The target is a MazG-like nucleotide pyrophosphohydrolase family protein from Alphaproteobacteria: MREAAAEQVDQEILEEKAASLTRAGRRVETALKAIRAYDAGEQPDADRGELLDEAARAVWALLIQRELCGFRDEKRTIEQYDIPRDVMVRVGRI

The starting binder is a nanobody (VHH): QVQLVETGGGLVQPGGSLRLSCTASGFTFSRYHMTWYRQAPGKQRELVAVINSGGDTTNYTDSVRGRFTISRDNTKNMVYLQMNSLKPEDTAVYYCNVWMQNSWGQGTQVTVSS

Here is the predicted structure of the unmutated complex.
Amino acid sequence: MREAAAEQVDQEILEEKAASLTRAGRRVETALKAIRAYDAGEQPDADRGELLDEAARAVWALLIQRELCGFRDEKRTIEQYDIPRDVMVRVGRI
Amino acid sequence: QVQLVETGGGLVQPGGSLRLSCTASGFTFSRYHMTWYRQAPGKQRELVAVINSGGDTTNYTDSVRGRFTISRDNTKNMVYLQMNSLKPEDTAVYYCNVWMQNSWGQGTQVTVSS
């Protein structure tokens, strides 16, 4: 009874961590889509530097959240999302 | 080259407090996110806390959230870790670092014991 209730709470905590990682990944995808749309001429009033900065912030948040959850997979994550070089040079800085 | 010097460790009783300091040099400190890591004997080094370059965004590993506070002073090239409500499981060597860099200082020992 109490062991089953404790396991229920632990499962809910793991589910929230997974949801948090999913949200962080979606933020990266959205930011990268915005850069691609700009590069295709679909956002003529946007500032590419601001799009790069948002993408870099999203990538930083994702990589940090993964490491805080115990993963050591930064290189694989960068490759999985196909994060551009001009985004990556901004990650970890301003 | 990047140099990082950690200070402020020591022996404290459970429930005690310590403030760690990190002096950074060899790079443009205000442009980089900073981290604290810790390593207990026989364990892998783990990320404890992060702070962005501007100092307005922080995050923590779950086991220290609400007890530890990371801060920085960009005019002094310093990063701090205020550690409150210390527990025996916080015993480790603590390191500051530039995020995603592989340049480590000597660390500072924190021991929490009765």

The site combines helical target residues, including Trp60, Ile64, Glu67 and Leu68, with a loop at Arg72 and the tail from Val91 to Ile94. The binder's CDR1 loop lies along that tail, and all three CDRs meet target Trp60. In the binder's framework, Tyr37 hydrogen bonds to target Glu67, and Asp62 forms a salt bridge with target Lys17. Numbering is sequential along each chain, with no antibody scheme.

All structures and effects on binding described here are computed predictions, not laboratory measurements. Each mutant is made from the running best, initially the starting design, and compared with it.

## Mutant 1: positions 32 and 33

The binder's edits are tyrosine 32 to threonine and histidine 33 to lysine. Tyr32 rests against target Arg93, while His33 contacts target Trp60 and Gly92, with a backbone hydrogen bond to the latter. The mutant is predicted to bind more weakly. Its placement is uncertain, so contacts cannot explain the loss.

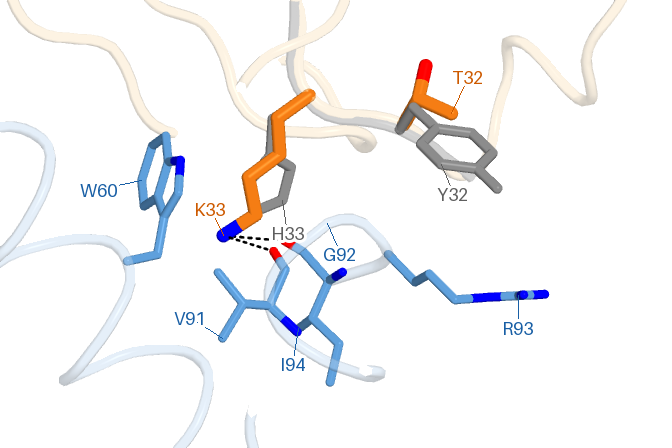
Tyrosine 32 to threonine and histidine 33 to lysine, with old side chains gray, new ones orange, and target residues, including Trp60 and Arg93, blue. These views use one predicted model apiece and draw its polar contacts as dashes; some don't hold up in repeat predictions, and the text doesn't count them.

## Mutant 2: position 33

Histidine 33 to lysine now comes alone, replacing the ring beside target Trp60 and Gly92. Computed binding goes down, and no reliable pose emerges. Lysine is thus unfavorable by itself, perhaps because a long, charged chain fits poorly against the target's tryptophan.

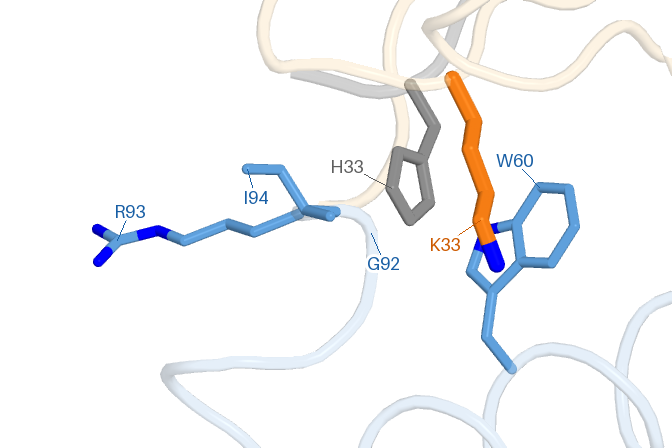
Histidine 33 to lysine, beside target Trp60 and Gly92.

## Mutant 3: position 99

The edit is tryptophan 99 to methionine, in CDR3. The old ring touches target Trp60, Leu63, Ile64, Val91 and Gly92. Predicted affinity is far lower, with no dependable picture of the complex. Methionine is hydrophobic but flexible, which suggests that the flat ring matters here.

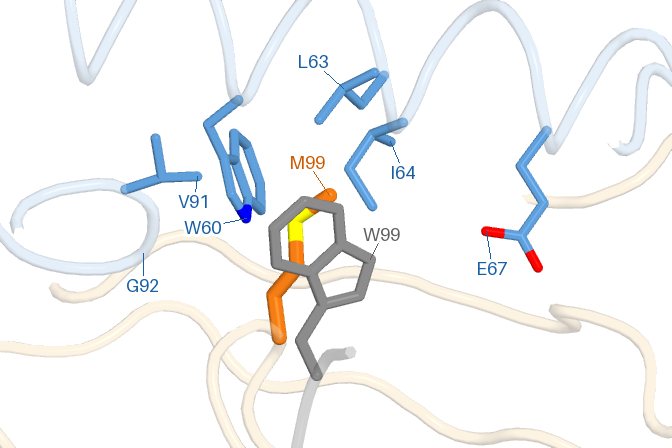
Tryptophan 99 to methionine, with target Trp60, Leu63 and Ile64.

## Mutant 4: position 50

Valine 50 to isoleucine adds one carbon to a CDR2 side chain lying against target Trp60 and Ile64. This mutant ranks far worse and cannot be placed with confidence. Valine may already fill the available space.

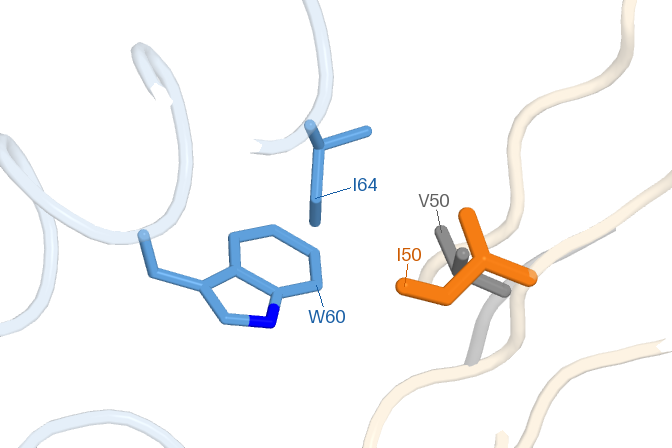
Valine 50 to isoleucine, beside target Trp60 and Ile64.

## Mutant 5: position 99

Tryptophan 99 to aspartate replaces the ring that spans the target's Trp60 helix and its tail. The result is a much poorer predicted binder, with no settled pose. A short carboxylate probably covers little of this nonpolar patch and is costly to remove from water.

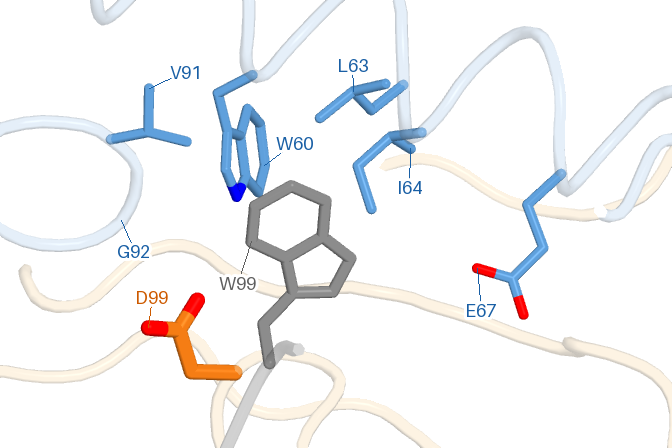
Tryptophan 99 to aspartate, with target Trp60, Ile64 and Glu67.

## Mutant 6: positions 32 and 99

Tyrosine 32 to tryptophan accompanies tryptophan 99 to valine. The old residues contact target Arg93 and the patch around target Trp60, respectively. Computed binding goes down sharply, and the new contacts are uncertain. Losing the ring at 99 is a plausible cause, although the edit at 32 may contribute.

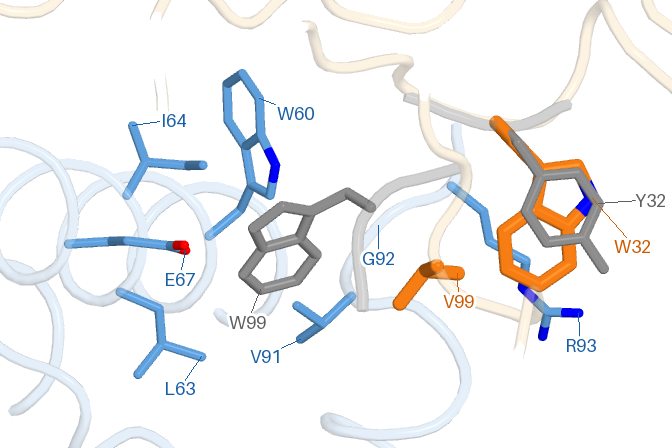
Tyrosine 32 to tryptophan and tryptophan 99 to valine, laid onto the earlier design's pose near target Trp60 and Arg93.

## Mutant 7: positions 33 and 59

Here histidine 33 to methionine joins asparagine 59 to valine. His33 meets target Trp60 and Gly92, while Asn59 hydrogen bonds to target Gln65 and touches Leu68. The pair ranks worse.

Met33 keeps both neighbors but loses the backbone bond to Gly92. Val59 shifts to target Trp60 and Ile64, and binder Asn52 leaves Trp60. The new nonpolar contact apparently fails to repay the lost hydrogen bonds.

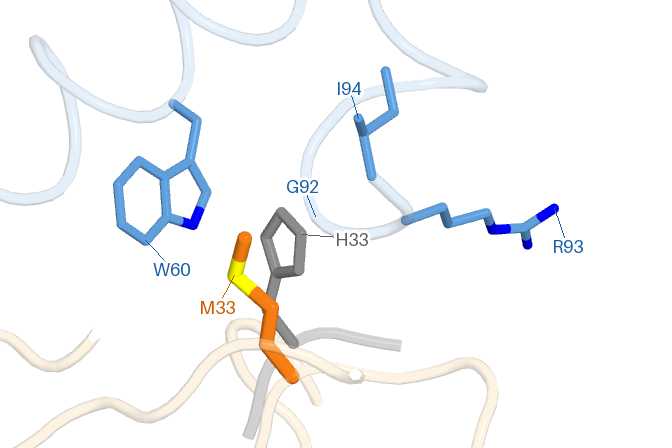
Histidine 33 to methionine, with target Trp60 and Gly92.

## Mutant 8: positions 33 and 50

The edits are histidine 33 to glutamine and valine 50 to asparagine. Both old residues touch target Trp60, and Val50 also meets target Ile64. Predicted affinity is much lower, and the binder has no trustworthy placement. An amide at 50 may suit those nonpolar neighbors poorly, but neither edit is isolated.

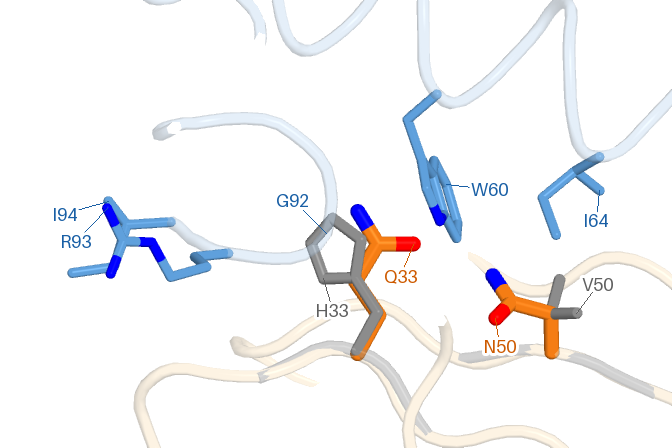
Histidine 33 to glutamine and valine 50 to asparagine, overlaid on the earlier design's pose beside target Trp60 and Ile64.

## Mutant 9: positions 31 and 33

Arginine 31 to tyrosine comes with histidine 33 to leucine. The old residues lie against target Ile94 and Gly92, respectively, each bonded backbone to backbone. The mutant is predicted to bind far more weakly. With no reliable pose, a disturbed pairing between CDR1 and the target's tail is only a guess.

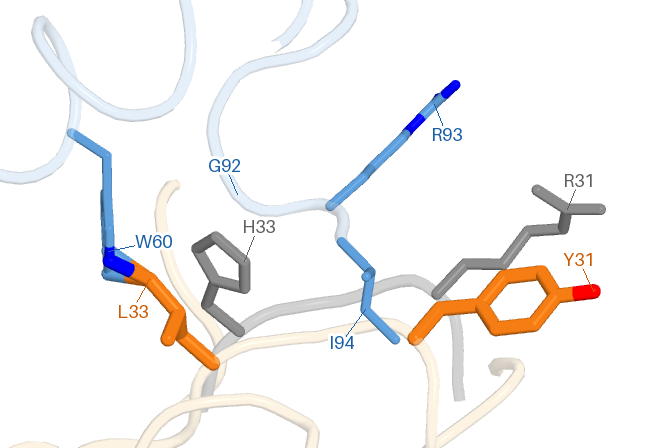
Arginine 31 to tyrosine and histidine 33 to leucine, with target Trp60, Gly92 and Ile94.

## Mutant 10: position 33

Histidine 33 to tryptophan enlarges the ring next to target Trp60 and Gly92. It ranks far worse, leaving the arrangement of the complex in doubt. The double ring is probably too bulky for this spot.

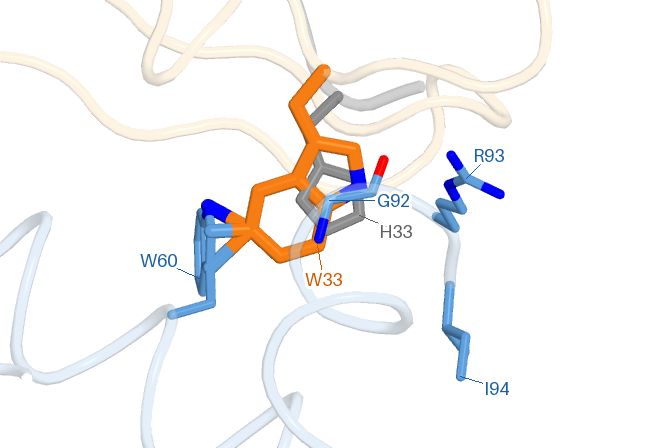
Histidine 33 to tryptophan, beside target Trp60 and Gly92.

## Mutant 11: positions 33 and 50

Histidine 33 to serine and valine 50 to leucine shrink one neighbor of target Trp60 and enlarge another. This is a poorer predicted binder, with no dependable contacts to explain why. The starting design remains the running best.

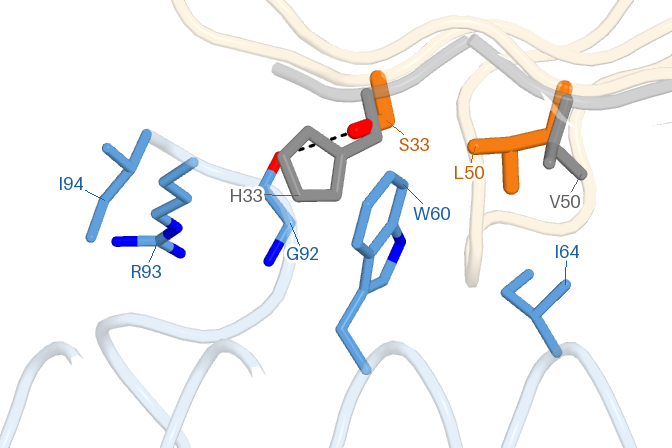
Histidine 33 to serine and valine 50 to leucine, with target Trp60, Ile64 and Gly92.

## Mutant 12: positions 57 and 99

Threonine 57 to isoleucine is paired with tryptophan 99 to tyrosine. Thr57 only grazes target Trp60, whereas Trp99 reaches from that helix to the target's tail. Predicted affinity is higher, and both edits enter the running best.

Ile57 now rests on Trp60, Tyr99 contacts target Trp60 and Ile64, and binder Ser53 gains a hydrogen bond to the backbone of target Ile94. Isoleucine likely adds nonpolar cover while tyrosine preserves an aromatic face, though their contributions cannot be separated.

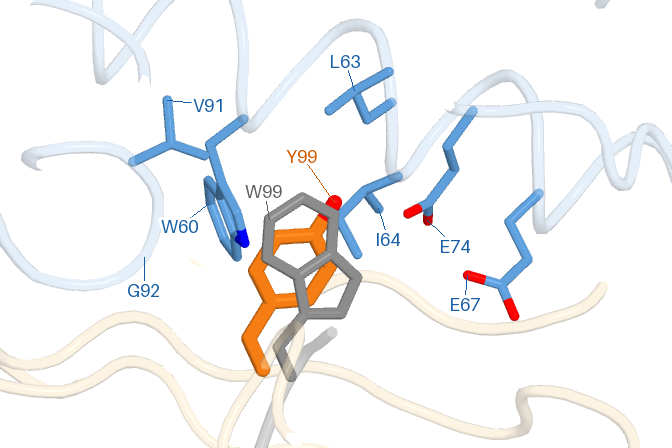
Tryptophan 99 to tyrosine, with target Trp60, Ile64 and Val91.

## Mutant 13: positions 33 and 100

The edits are histidine 33 to asparagine and methionine 100 to arginine. In the running best, His33 touches target Trp60, Gly92 and Ile94, and Met100 touches target Met88. Computed binding goes up, so both are carried forward.

Asn33 retains Trp60 and Gly92, including the backbone bond, while Arg100 forms a salt bridge with target Glu74. The charge pair may supply the gain while compact asparagine preserves the fit, but neither edit is tested alone.

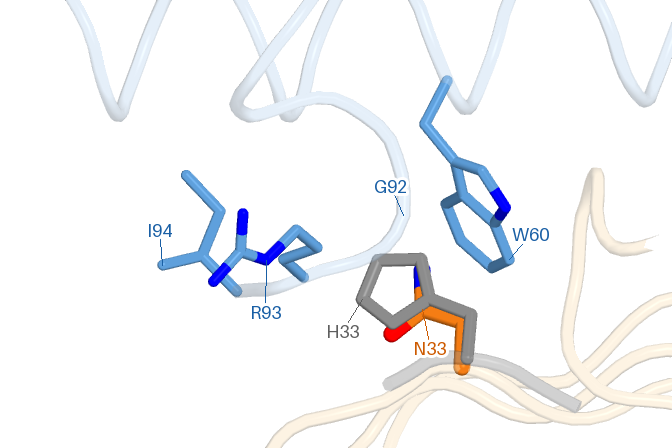
Histidine 33 to asparagine, beside target Trp60, Gly92 and Ile94.

## Mutant 14: position 33

Asparagine 33 to tryptophan replaces the small amide beside target Trp60 and Gly92. The mutant is predicted to bind much more weakly and has no clear pose. Tryptophan now fares badly here in two backgrounds, strengthening the inference that room is limited.

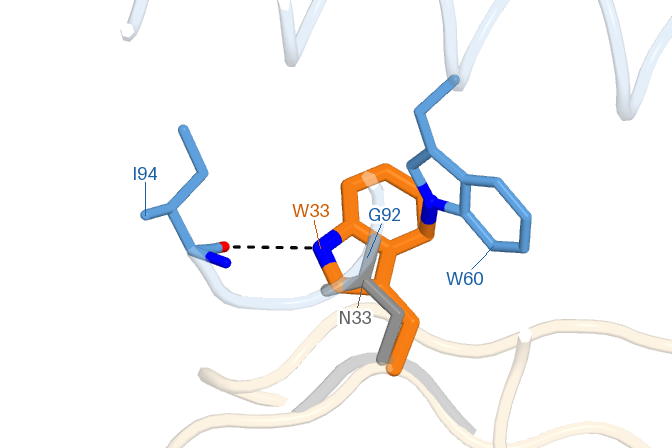
Asparagine 33 to tryptophan, with target Trp60, Gly92 and Ile94.

## Mutant 15: position 32

Tyrosine 32 to glycine removes the side chain that leans on target Arg93. The mutant ranks better and becomes the running best.

Gly32 only brushes target Gly92. Binder Tyr99 loses its contact with Gly92 but gains a hydrogen bond from its backbone to Arg93. Removing the ring may let the target's arginine settle against CDR3, so an edit in one loop can alter another loop's contacts.

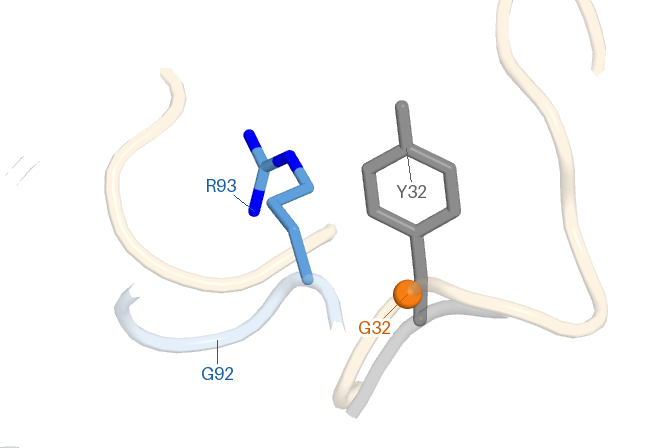
Tyrosine 32 to glycine, beside target Gly92 and Arg93.

## Mutant 16: positions 99 and 100

Tyrosine 99 to alanine comes with arginine 100 to histidine. Tyr99 lies against target Trp60, Ile64 and Val91, and Arg100 pairs with target Glu74. Predicted affinity is far lower.

Ala99 touches only target Arg93, while His100 hydrogen bonds to Glu74 and meets Val91. Binder Asn52 and Ser53 lose their holds on target Trp60 and Ile94. Giving up both the ring and the salt bridge probably outweighs the replacement contacts.

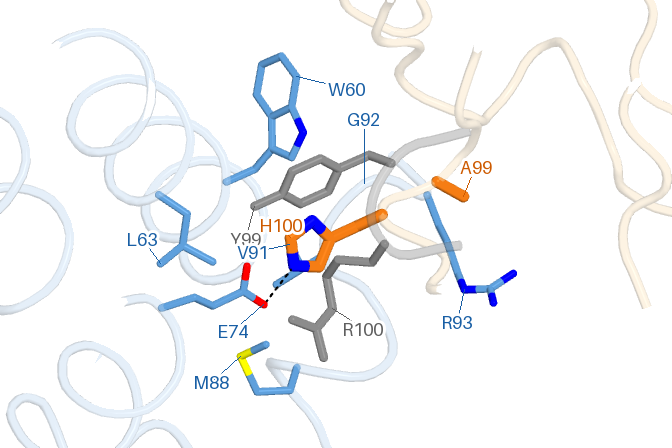
Tyrosine 99 to alanine and arginine 100 to histidine, with target Trp60, Glu74 and Arg93.

## Mutant 17: position 99

Tyrosine 99 to arginine changes the residue that covers target Trp60, Ile64 and Val91. Computed binding goes down.

Arg99 lies against target Gly92 and Arg93, bringing two positive charges together. Binder Val50 and Asn52 lose contact with Trp60, although Thr35 and Arg100 gain it. Charge repulsion and the missing aromatic ring are likely causes.

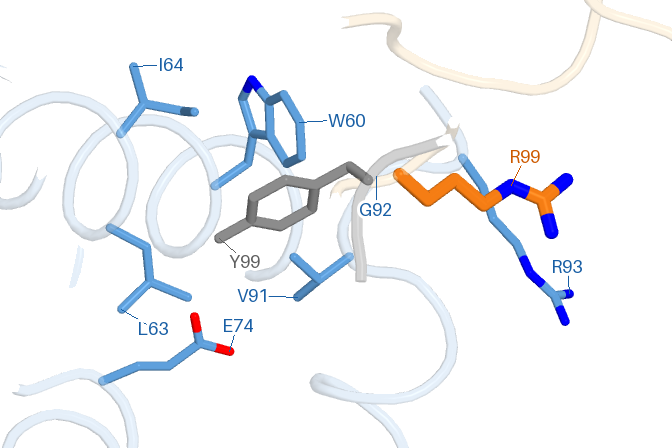
Tyrosine 99 to arginine, with target Trp60, Gly92 and Arg93.

## Mutant 18: positions 31 and 98

The edits are arginine 31 to tyrosine and valine 98 to glycine. Arg31 shares a backbone hydrogen bond with target Ile94, and Val98 scarcely reaches target Arg93. The mutant ranks worse.

Tyr31 merely skims Arg93, and Gly98 has no lasting target contact. The bonds from binder Ser53 to Ile94 and from binder Tyr99 to Arg93 also disappear, suggesting a looser modelled hold on the tail.

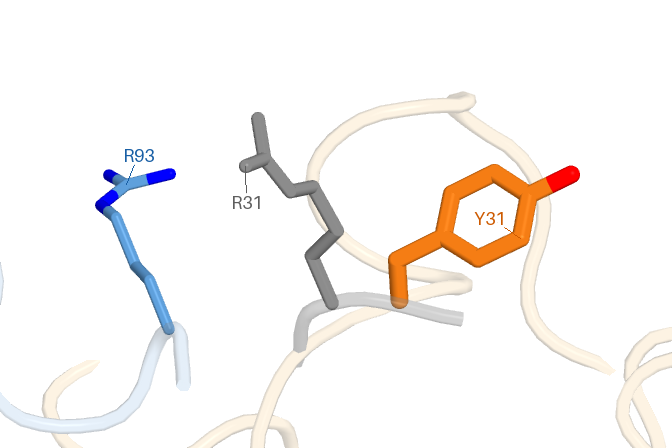
Arginine 31 to tyrosine, with target Arg93.

## Mutant 19: positions 31 and 98

Arginine 31 to methionine and valine 98 to tryptophan replace the same residues, one bonded to target Ile94 and the other just reaching target Arg93. The result is a far poorer predicted binder.

Neither new residue contacts the target consistently. Binder Tyr99 loses its bond to Arg93, and binder Gln44 loses its hydrogen bond and packing with target Arg72. The edits may shift the binder more broadly, but which is responsible is unresolved.

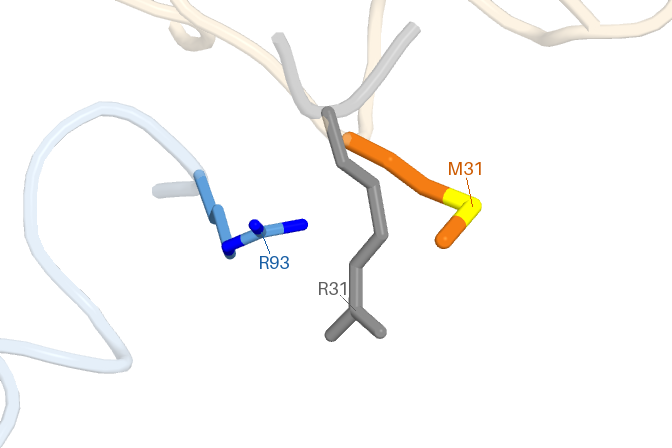
Arginine 31 to methionine, with target Arg93.

## The resulting design

The overall best is mutant 15: QVQLVETGGGLVQPGGSLRLSCTASGFTFSRGNMTWYRQAPGKQRELVAVINSGGDITNYTDSVRGRFTISRDNTKNMVYLQMNSLKPEDTAVYYCNVYRQNSWGQGTQVTVSS

It carries tyrosine 32 to glycine, histidine 33 to asparagine, threonine 57 to isoleucine, tryptophan 99 to tyrosine and methionine 100 to arginine. It ranks far better than the starting design, and its interface is predicted with confidence.

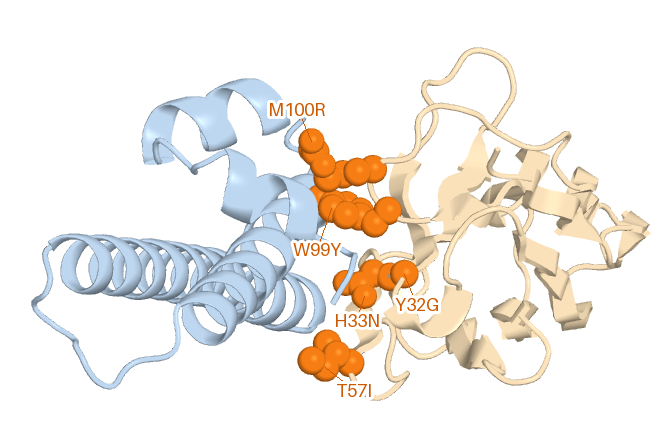
The whole final complex, with the target pale blue, the binder pale orange and side chains that differ from the start as orange spheres.

## What this target wants

The predictions favor a close fit around target Trp60 and Ile64. In the binder, this means an aromatic ring at 99, valine at 50, and a compact polar residue, asparagine or histidine, at 33. Nonpolar isoleucine at 57 and a positive arginine at 100, facing target Glu74, also appear suitable, though each arrives with a partner edit.

The target's tail is held largely by hydrogen bonds involving backbone atoms, through binder positions 31, 33, 53 and 99, with glycine favored over tyrosine at 32. Binder Asn59 bonds to target Gln65. Framework residues Tyr37, Gln44, Arg45, Leu47 and Asp62 complete the modelled interface at target Glu67, Leu68, Arg72 and Lys17, but their alternatives are untested.

The predictions argue against long or bulky side chains at 33, enlarging Val50, and nonaromatic residues at 99, whether hydrophobic or charged. They also disfavor combinations of edits that give up the hydrogen bonds to the target's tail.